# Substitutions in a minibinder against a winged helix-turn-helix protein

The target is a winged helix-turn-helix domain-containing protein from Pseudomonadota.

Target sequence: MPNASYQPSMALREHMLNGERVSLLEAMLLFGVQNPNAEFDRIKKDGFLIKSDRVPMAKILRRINEYAVCKPPEQLPIREIQMTEYWISR

Starting binder sequence: ESLAKRVLRALKEGLPPFPGVSPFFAYGFGSEREKLKIIRRYRKGEISLEEAKRLIREYRKDDPEFNAESYVENLASFSDRQIEVMIQVLQ

Predicted starting complex, target first:
């Protein structure tokens, strides 16, 4: 049982503490975090600021593609469809 | 350092993989795609919200840490277009 000694939310937290931006899609797909907002709340409770920005899904998919092969979507305008990304501010 | 490298380093240090975490670059993609297809059925009106939660719980029944209600709530913030993009890119 992998959940008892190492948790996806801890890996997500470390990723963000290293200055990386993450979308909800990345948190769920690459880290396996099912409720990323709960981890964001814990980070805020620890005194950090979570900032966010809306970005084209194309940016997020390119970032995922650095680690996993993704098929490009058919006839969907991923440069226009946006998704929010989050990061820990200074 | 990359997101995948950070996760893989944790696994190399002797931690077991979590559901949805894989040493292969498509880790979790098939499982996530199937859950998103269930969500799409709900959003099209083909099944009720309660049916969607039940199907997702059954799909993930072997993982006691998975919470179908939280998963569905998290996806409520996504638009139909975002859901469709996610389904198509997850193979």
């Amino acid at each position: 049982m992998p959940n008892a000694s190492y948790q996806p939310s801890m890996a997500l937290r470390e990723h963000m503490l290293n200055g990386e931006r993450v979308s909800l899609l990345e948190a769920m797909l690459l880290f396996g975090v099912q409720n990323p907002n709960a981890e964001f709340d814990r980070i805020k409770k620890d005194g950090f600021l979570i900032k966010s920005d809306r970005v084209p899904m194309a940016k997020i998919l390119r970032r995922i593609n650095e680690y996993a092969v993704c098929k490009p979507p058919e006839q969907l305008p991923i440069r226009e469809i946006q998704m929010t990304e989050y990061w820990i501010s200074r | 350092e990359s997101l995948a490298k950070r996760v893989l380093r944790a696994l190399k240090e002797g931690l077991p993989p979590f559901p949805g975490v894989s040493p292969f670059f498509a880790y979790g993609f098939g499982s996530e795609r199937e859950k998103l297809k269930i969500i799409r059925r709900y959003r099209k009106g083909e099944i009720s919200l309660e049916e969607a939660k039940r199907l997702i719980r059954e799909y993930r029944k072997d993982d006691p840490e998975f919470n179908a209600e939280s998963y569905v709530e998290n996806l409520a913030s996504f638009s139909d277009r975002q859901i469709e993009v996610m389904i198509q890119v997850l193979q």

Every structure and binding outcome here comes from computation rather than experiment.

## Met86 to Gln

Binder Met86, in helix 5, rests against target Leu25. With Gln here, does predicted binding go up, go down or stay flat?

Down, sharply. No reliable binding arrangement emerges, perhaps because a polar amide suits this hydrophobic spot poorly.

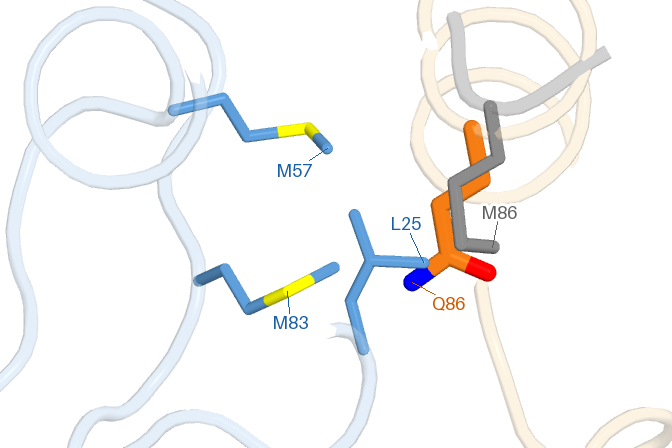
Met86 to Gln, overlaid on the earlier pose near target Leu25, Met57 and Met83, with the old side chain gray, the new one orange and target residues blue. Throughout, dashed lines are the polar contacts of just the one model drawn; the text follows the consensus of the predictions, so the two can differ.

## Glu32 to Ile

Binder Glu32, in helix 2, lies against target Leu29. Is Ile predicted to be beneficial, detrimental or neutral?

Highly beneficial, and this becomes the working design. Ile32 only grazes target Leu25, Met28 and Leu29, but binder Tyr71 and Asn74 now reach Met28. Removing a charge from this greasy patch probably lets the surfaces settle together.

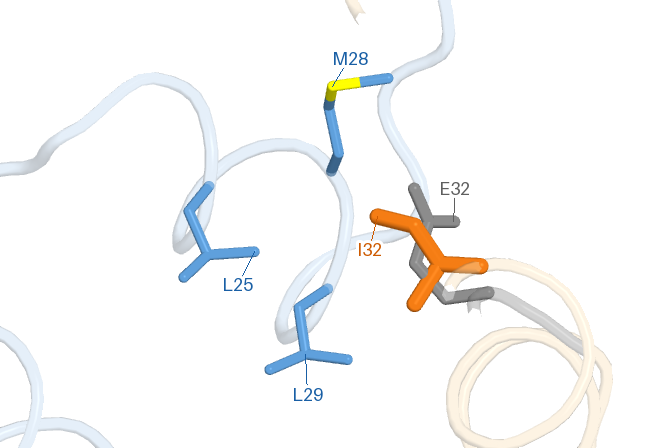
Glu32 to Ile beside target Leu25, Met28 and Leu29.

## Phe18 to Trp and Gln82 to Gly

Binder loop residue Phe18 touches target Tyr6. Binder Gln82, in helix 5, contacts target Met57 and Met83 and hydrogen-bonds to the backbone of the target's own Gln82. Does this pair strengthen or weaken the modelled complex?

It weakens it greatly, leaving no dependable pose. Gly gives up the side-chain contacts and Trp adds bulk, but their effects cannot be separated.

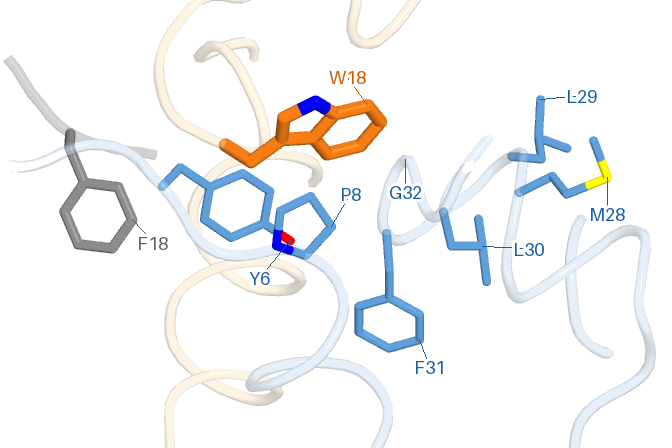
Phe18 to Trp, overlaid on the earlier pose near target Tyr6, Pro8 and Met28 through Gly32.

## Phe18 to Leu and Met86 to Tyr

Binder Phe18 meets target Tyr6, and binder Met86 meets target Leu25. What is the likely effect of Leu and Tyr at these positions?

A large predicted loss in binding. Both contacts survive and Tyr86 adds target Met83, but binder Tyr71 and Asn74 leave target Met28. The bulky ring may shift the binder, though Leu18 could also be responsible.

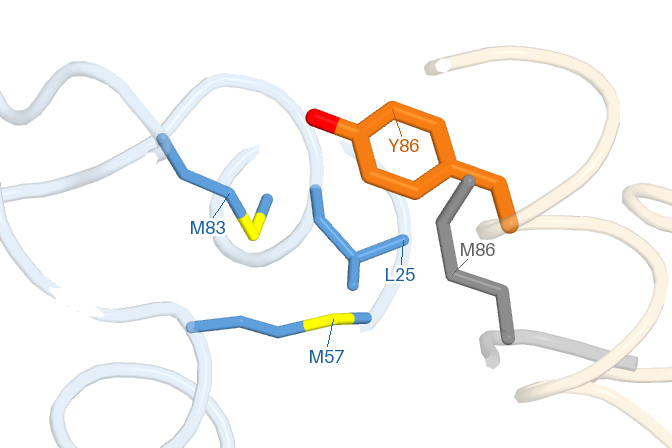
Met86 to Tyr beside target Leu25, Met57 and Met83.

## Lys12 to Arg and Phe25 to Gly

Binder Lys12, in helix 1, touches target Tyr67, while Phe25, in helix 2, touches target Tyr6. Is the pair's effect on computed affinity enhancing, neutral or detrimental?

Neutral, so the working design stands. Arg12 keeps Tyr67 and hydrogen-bonds to the backbone there and at target Glu66, while Gly25 has no lasting contact. The changes may cancel, or both may matter little.

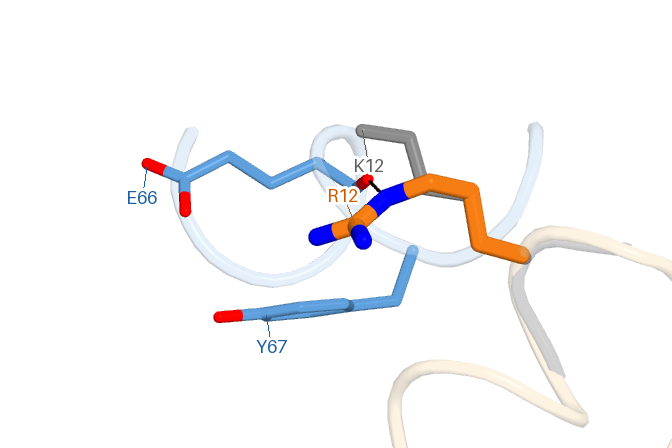
Lys12 to Arg beside target Glu66 and Tyr67.

## Gln82 to Ala

Binder Gln82 spans target Met57 and Met83 and bonds to the target backbone. How does Ala alter the predicted interaction?

It diminishes it. Ala82 keeps only Met57, apparently too short for the rest. A new salt bridge from binder Arg81 to target Glu80 does not make up the loss.

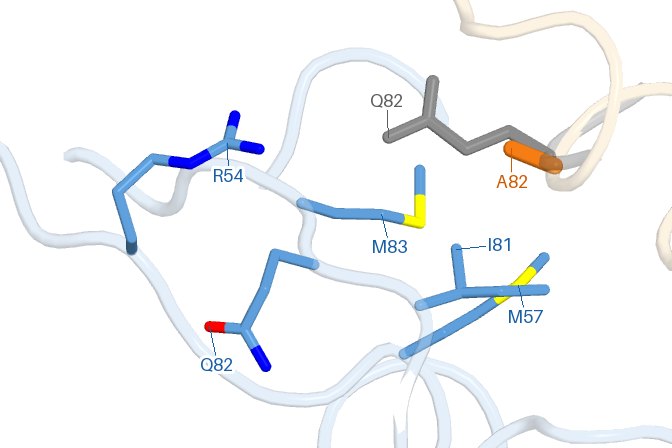
Gln82 to Ala among target Arg54, Met57, Ile81, Gln82 and Met83.

## Phe25 to Leu

Binder Phe25 leans on target Tyr6. With Leu, is predicted binding up, down or flat?

Flat, and the substitution is not kept. Leu25 of the binder makes no persistent target contact, which suggests that the ring contributes little.

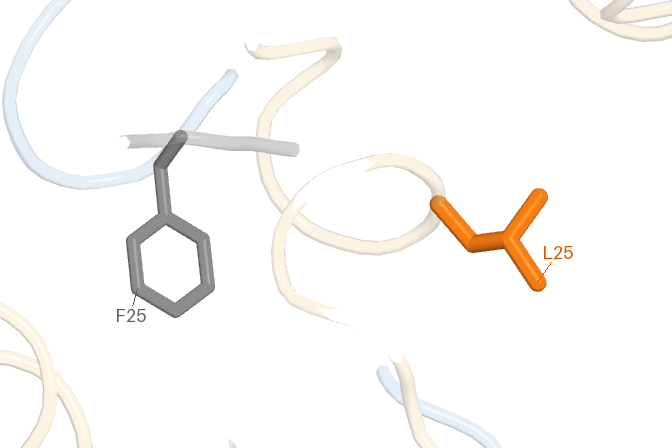
Phe25 to Leu, with the old binder overlaid on the new pose and no target residue close enough to draw.

## Gln82 to Lys

The amide of binder Gln82 bonds to the target backbone beside two methionines. Is Lys expected to be beneficial, detrimental or neutral?

Severely detrimental, with no trustworthy pose. Lys has the length, but its positive charge may be unwelcome near those methionines and target Arg54.

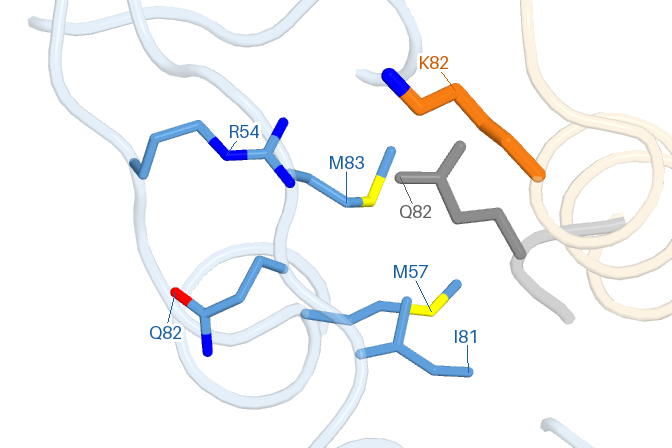
Gln82 to Lys near target Arg54, Met57, Ile81, Gln82 and Met83.

## Val7 to Phe and Leu11 to Lys

In binder helix 1, Val7 contacts target Tyr6 and Phe31, and Leu11 contacts target Leu30. Do these substitutions strengthen or weaken the modelled complex?

They weaken it. Phe7 retains only Phe31, and Lys11 loses steady contact. Either extra bulk or charge could disturb this hydrophobic face.

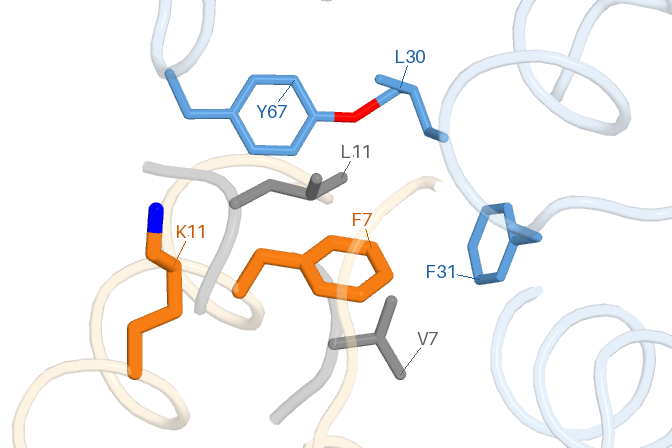
Val7 to Phe and Leu11 to Lys near target Leu30, Phe31 and Tyr67, with the old binder overlaid on the new pose.

## Leu3 to Trp

Binder Leu3, in helix 1, touches target Met10 and Ala11, and its backbone bonds to target Glu14. What is the likely effect of Trp?

No real change in predicted binding, so Leu stays. Trp3 keeps these contacts and adds target Ser5, Tyr6 and Gln7. The position seems to have room, but covering more surface brings no evident reward.

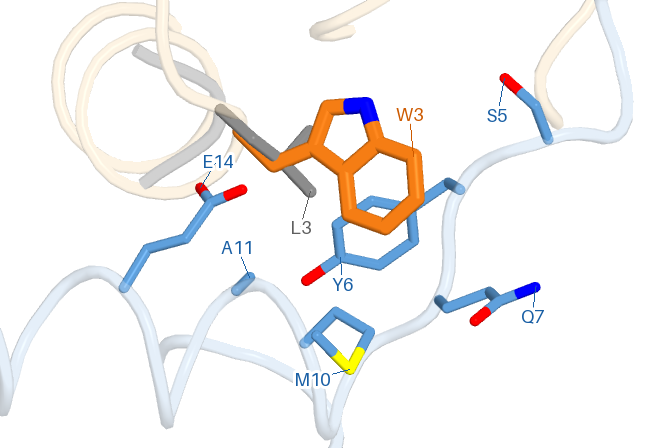
Leu3 to Trp beside target Ser5, Tyr6, Gln7, Met10, Ala11 and Glu14.

## Arg81 to Tyr

Binder Arg81, in helix 5, lies along target Ile81. Is Tyr enhancing, neutral or detrimental for computed affinity?

Strongly detrimental. Tyr81 keeps Ile81 and adds target Leu76, yet binder Asn67 and Ser70 lose contacts with target Gln34 and Asn35. The stiff ring may nudge the binder away from that loop.

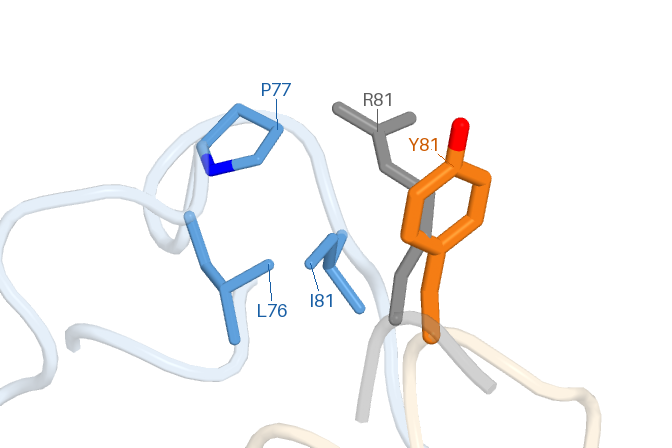
Arg81 to Tyr beside target Leu76, Pro77 and Ile81.

## Gln82 to Glu

Binder Gln82 combines a backbone-directed hydrogen bond with contacts to target Met57 and Met83. How does the similarly shaped Glu alter the predicted interaction?

The interaction is diminished. Glu82 holds only Met83, and the hydrogen bond is gone. A carboxylate cannot donate one as an amide does, so shape alone seems insufficient.

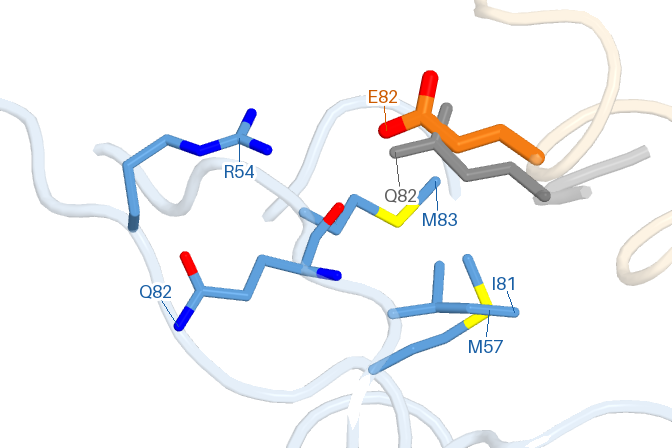
Gln82 to Glu among target Arg54, Met57, Ile81, Gln82 and Met83.

## Ser2 to Thr and Phe29 to Pro

Binder Ser2, just before helix 1, brushes target Glu14 and Asn18. Binder Phe29, in helix 2, contacts target Leu29 and Ala68. Does the pair send predicted binding up, down or neither?

Up, and both substitutions join the working design. Thr2 settles against Glu14, Pro29 keeps only Leu29, and binder Ile32 now sits firmly on target Met28 and Leu29. The smaller Pro may allow a closer approach, but neither substitution is tested alone.

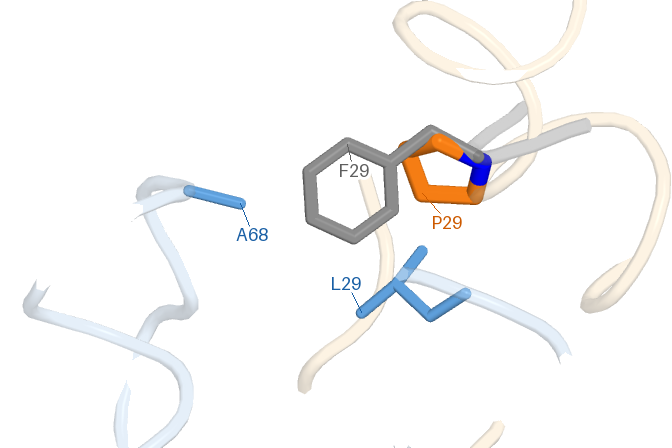
Phe29 to Pro beside target Leu29 and Ala68.

## Phe78 to His

Binder Phe78, in the loop before helix 5, nestles among target Leu24, Met28 and Met83. Is His predicted to be beneficial, detrimental or neutral?

Detrimental. His78 only skims Leu24 and Met83, and the backbone bonds from binder Glu65 and Asn67 to target Gln34 vanish. A smaller, polar ring probably fills this hydrophobic patch less well.

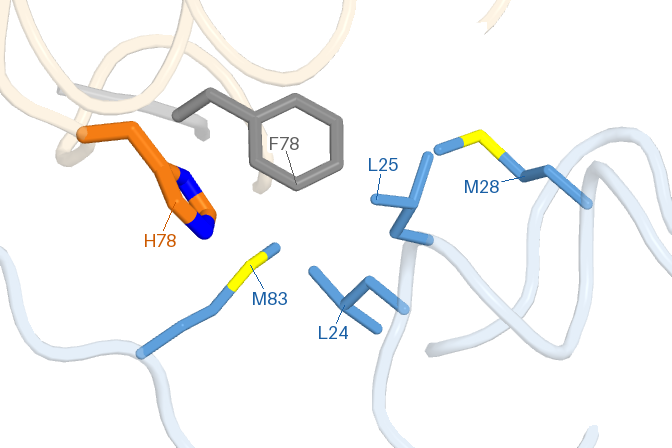
Phe78 to His among target Leu24, Leu25, Met28 and Met83.

## Asp63 to Glu and Glu65 to Tyr

In a binder loop, Asp63 has no lasting target contact, while the backbone of Glu65 bonds to target Gln34. Does the pair strengthen or weaken the modelled complex?

It weakens it. Glu63 stays out of contact, Tyr65 merely grazes Gln34, and binder Asn74 also loses its bond there, although binder Tyr27 gains one. Either substitution may have reshaped the loop.

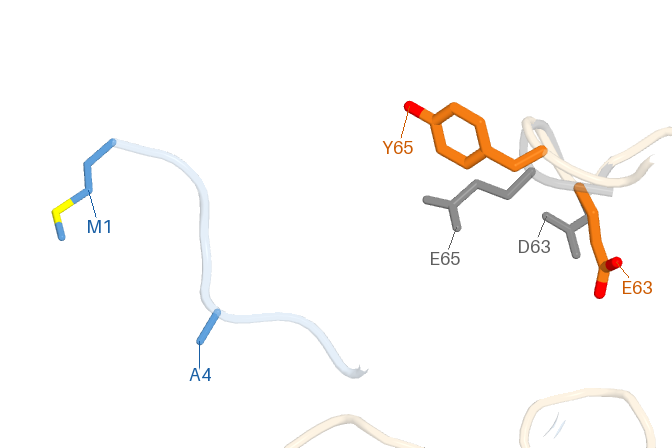
Glu65 to Tyr and Asp63 to Glu near target Met1 and Ala4.

## Val7 to Asn and Pro29 to Phe

Binder Val7 sits against target Tyr6 and Phe31, and binder Pro29 against target Leu29. What is the likely effect of Asn together with a return to Phe?

A large predicted loss. Phe29 regains target Ala68, while Asn7 loses Phe31 and only brushes target Tyr6 and Leu30. Since an earlier working design accommodates Phe29, polar Asn is the likelier main cause, though it is not isolated.

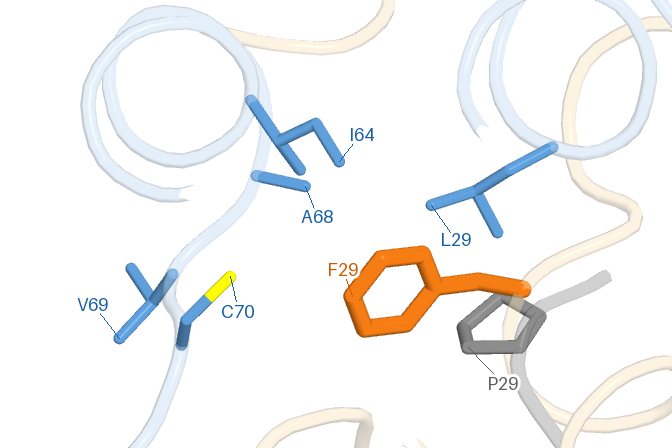
Pro29 to Phe near target Leu29, Ile64, Ala68, Val69 and Cys70.

## The final design and what the target wants

The best design carries Ser2 to Thr, Phe29 to Pro and Glu32 to Ile. It is predicted to bind far better than the start, with a confidently modelled interface.

Final binder sequence: ETLAKRVLRALKEGLPPFPGVSPFFAYGPGSIREKLKIIRRYRKGEISLEEAKRLIREYRKDDPEFNAESYVENLASFSDRQIEVMIQVLQ

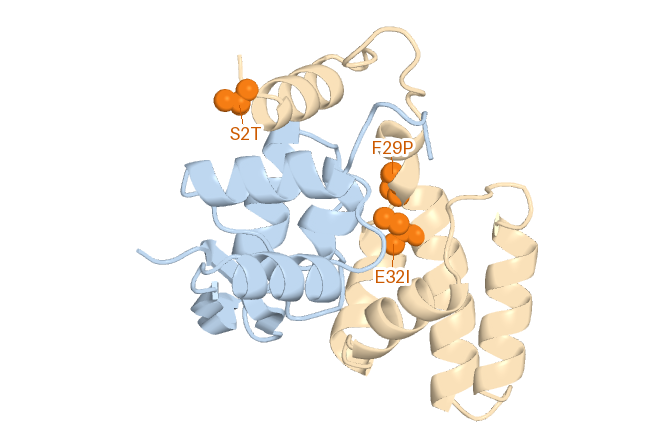
The final complex, with the target pale blue, the binder pale orange and the side chains that differ from the start as orange spheres.

The predictions favor hydrophobic side chains over target Leu24, Leu25, Met28, Leu29 and Met83: Ile at binder position 32, Phe at 78 and Met at 86. Charged or polar residues fare worse at each. Binder position 82 favors Gln, whose neutral amide reaches the target backbone between methionine contacts; Ala, Glu and Lys all fall short.

On less direct evidence from paired substitutions, the predictions favor Val7 and Leu11 against target Tyr6, Leu30 and Phe31, and Thr2 together with Pro29. They also favor preserving the hydrogen bonds from binder residues 65 to 74 to target Gln34 and Asn35. Binder positions 3 and 25 appear tolerant. Bulk added for the sake of contact is best avoided: Tyr at binder position 81 touches more of the target, yet its predicted binding is far weaker.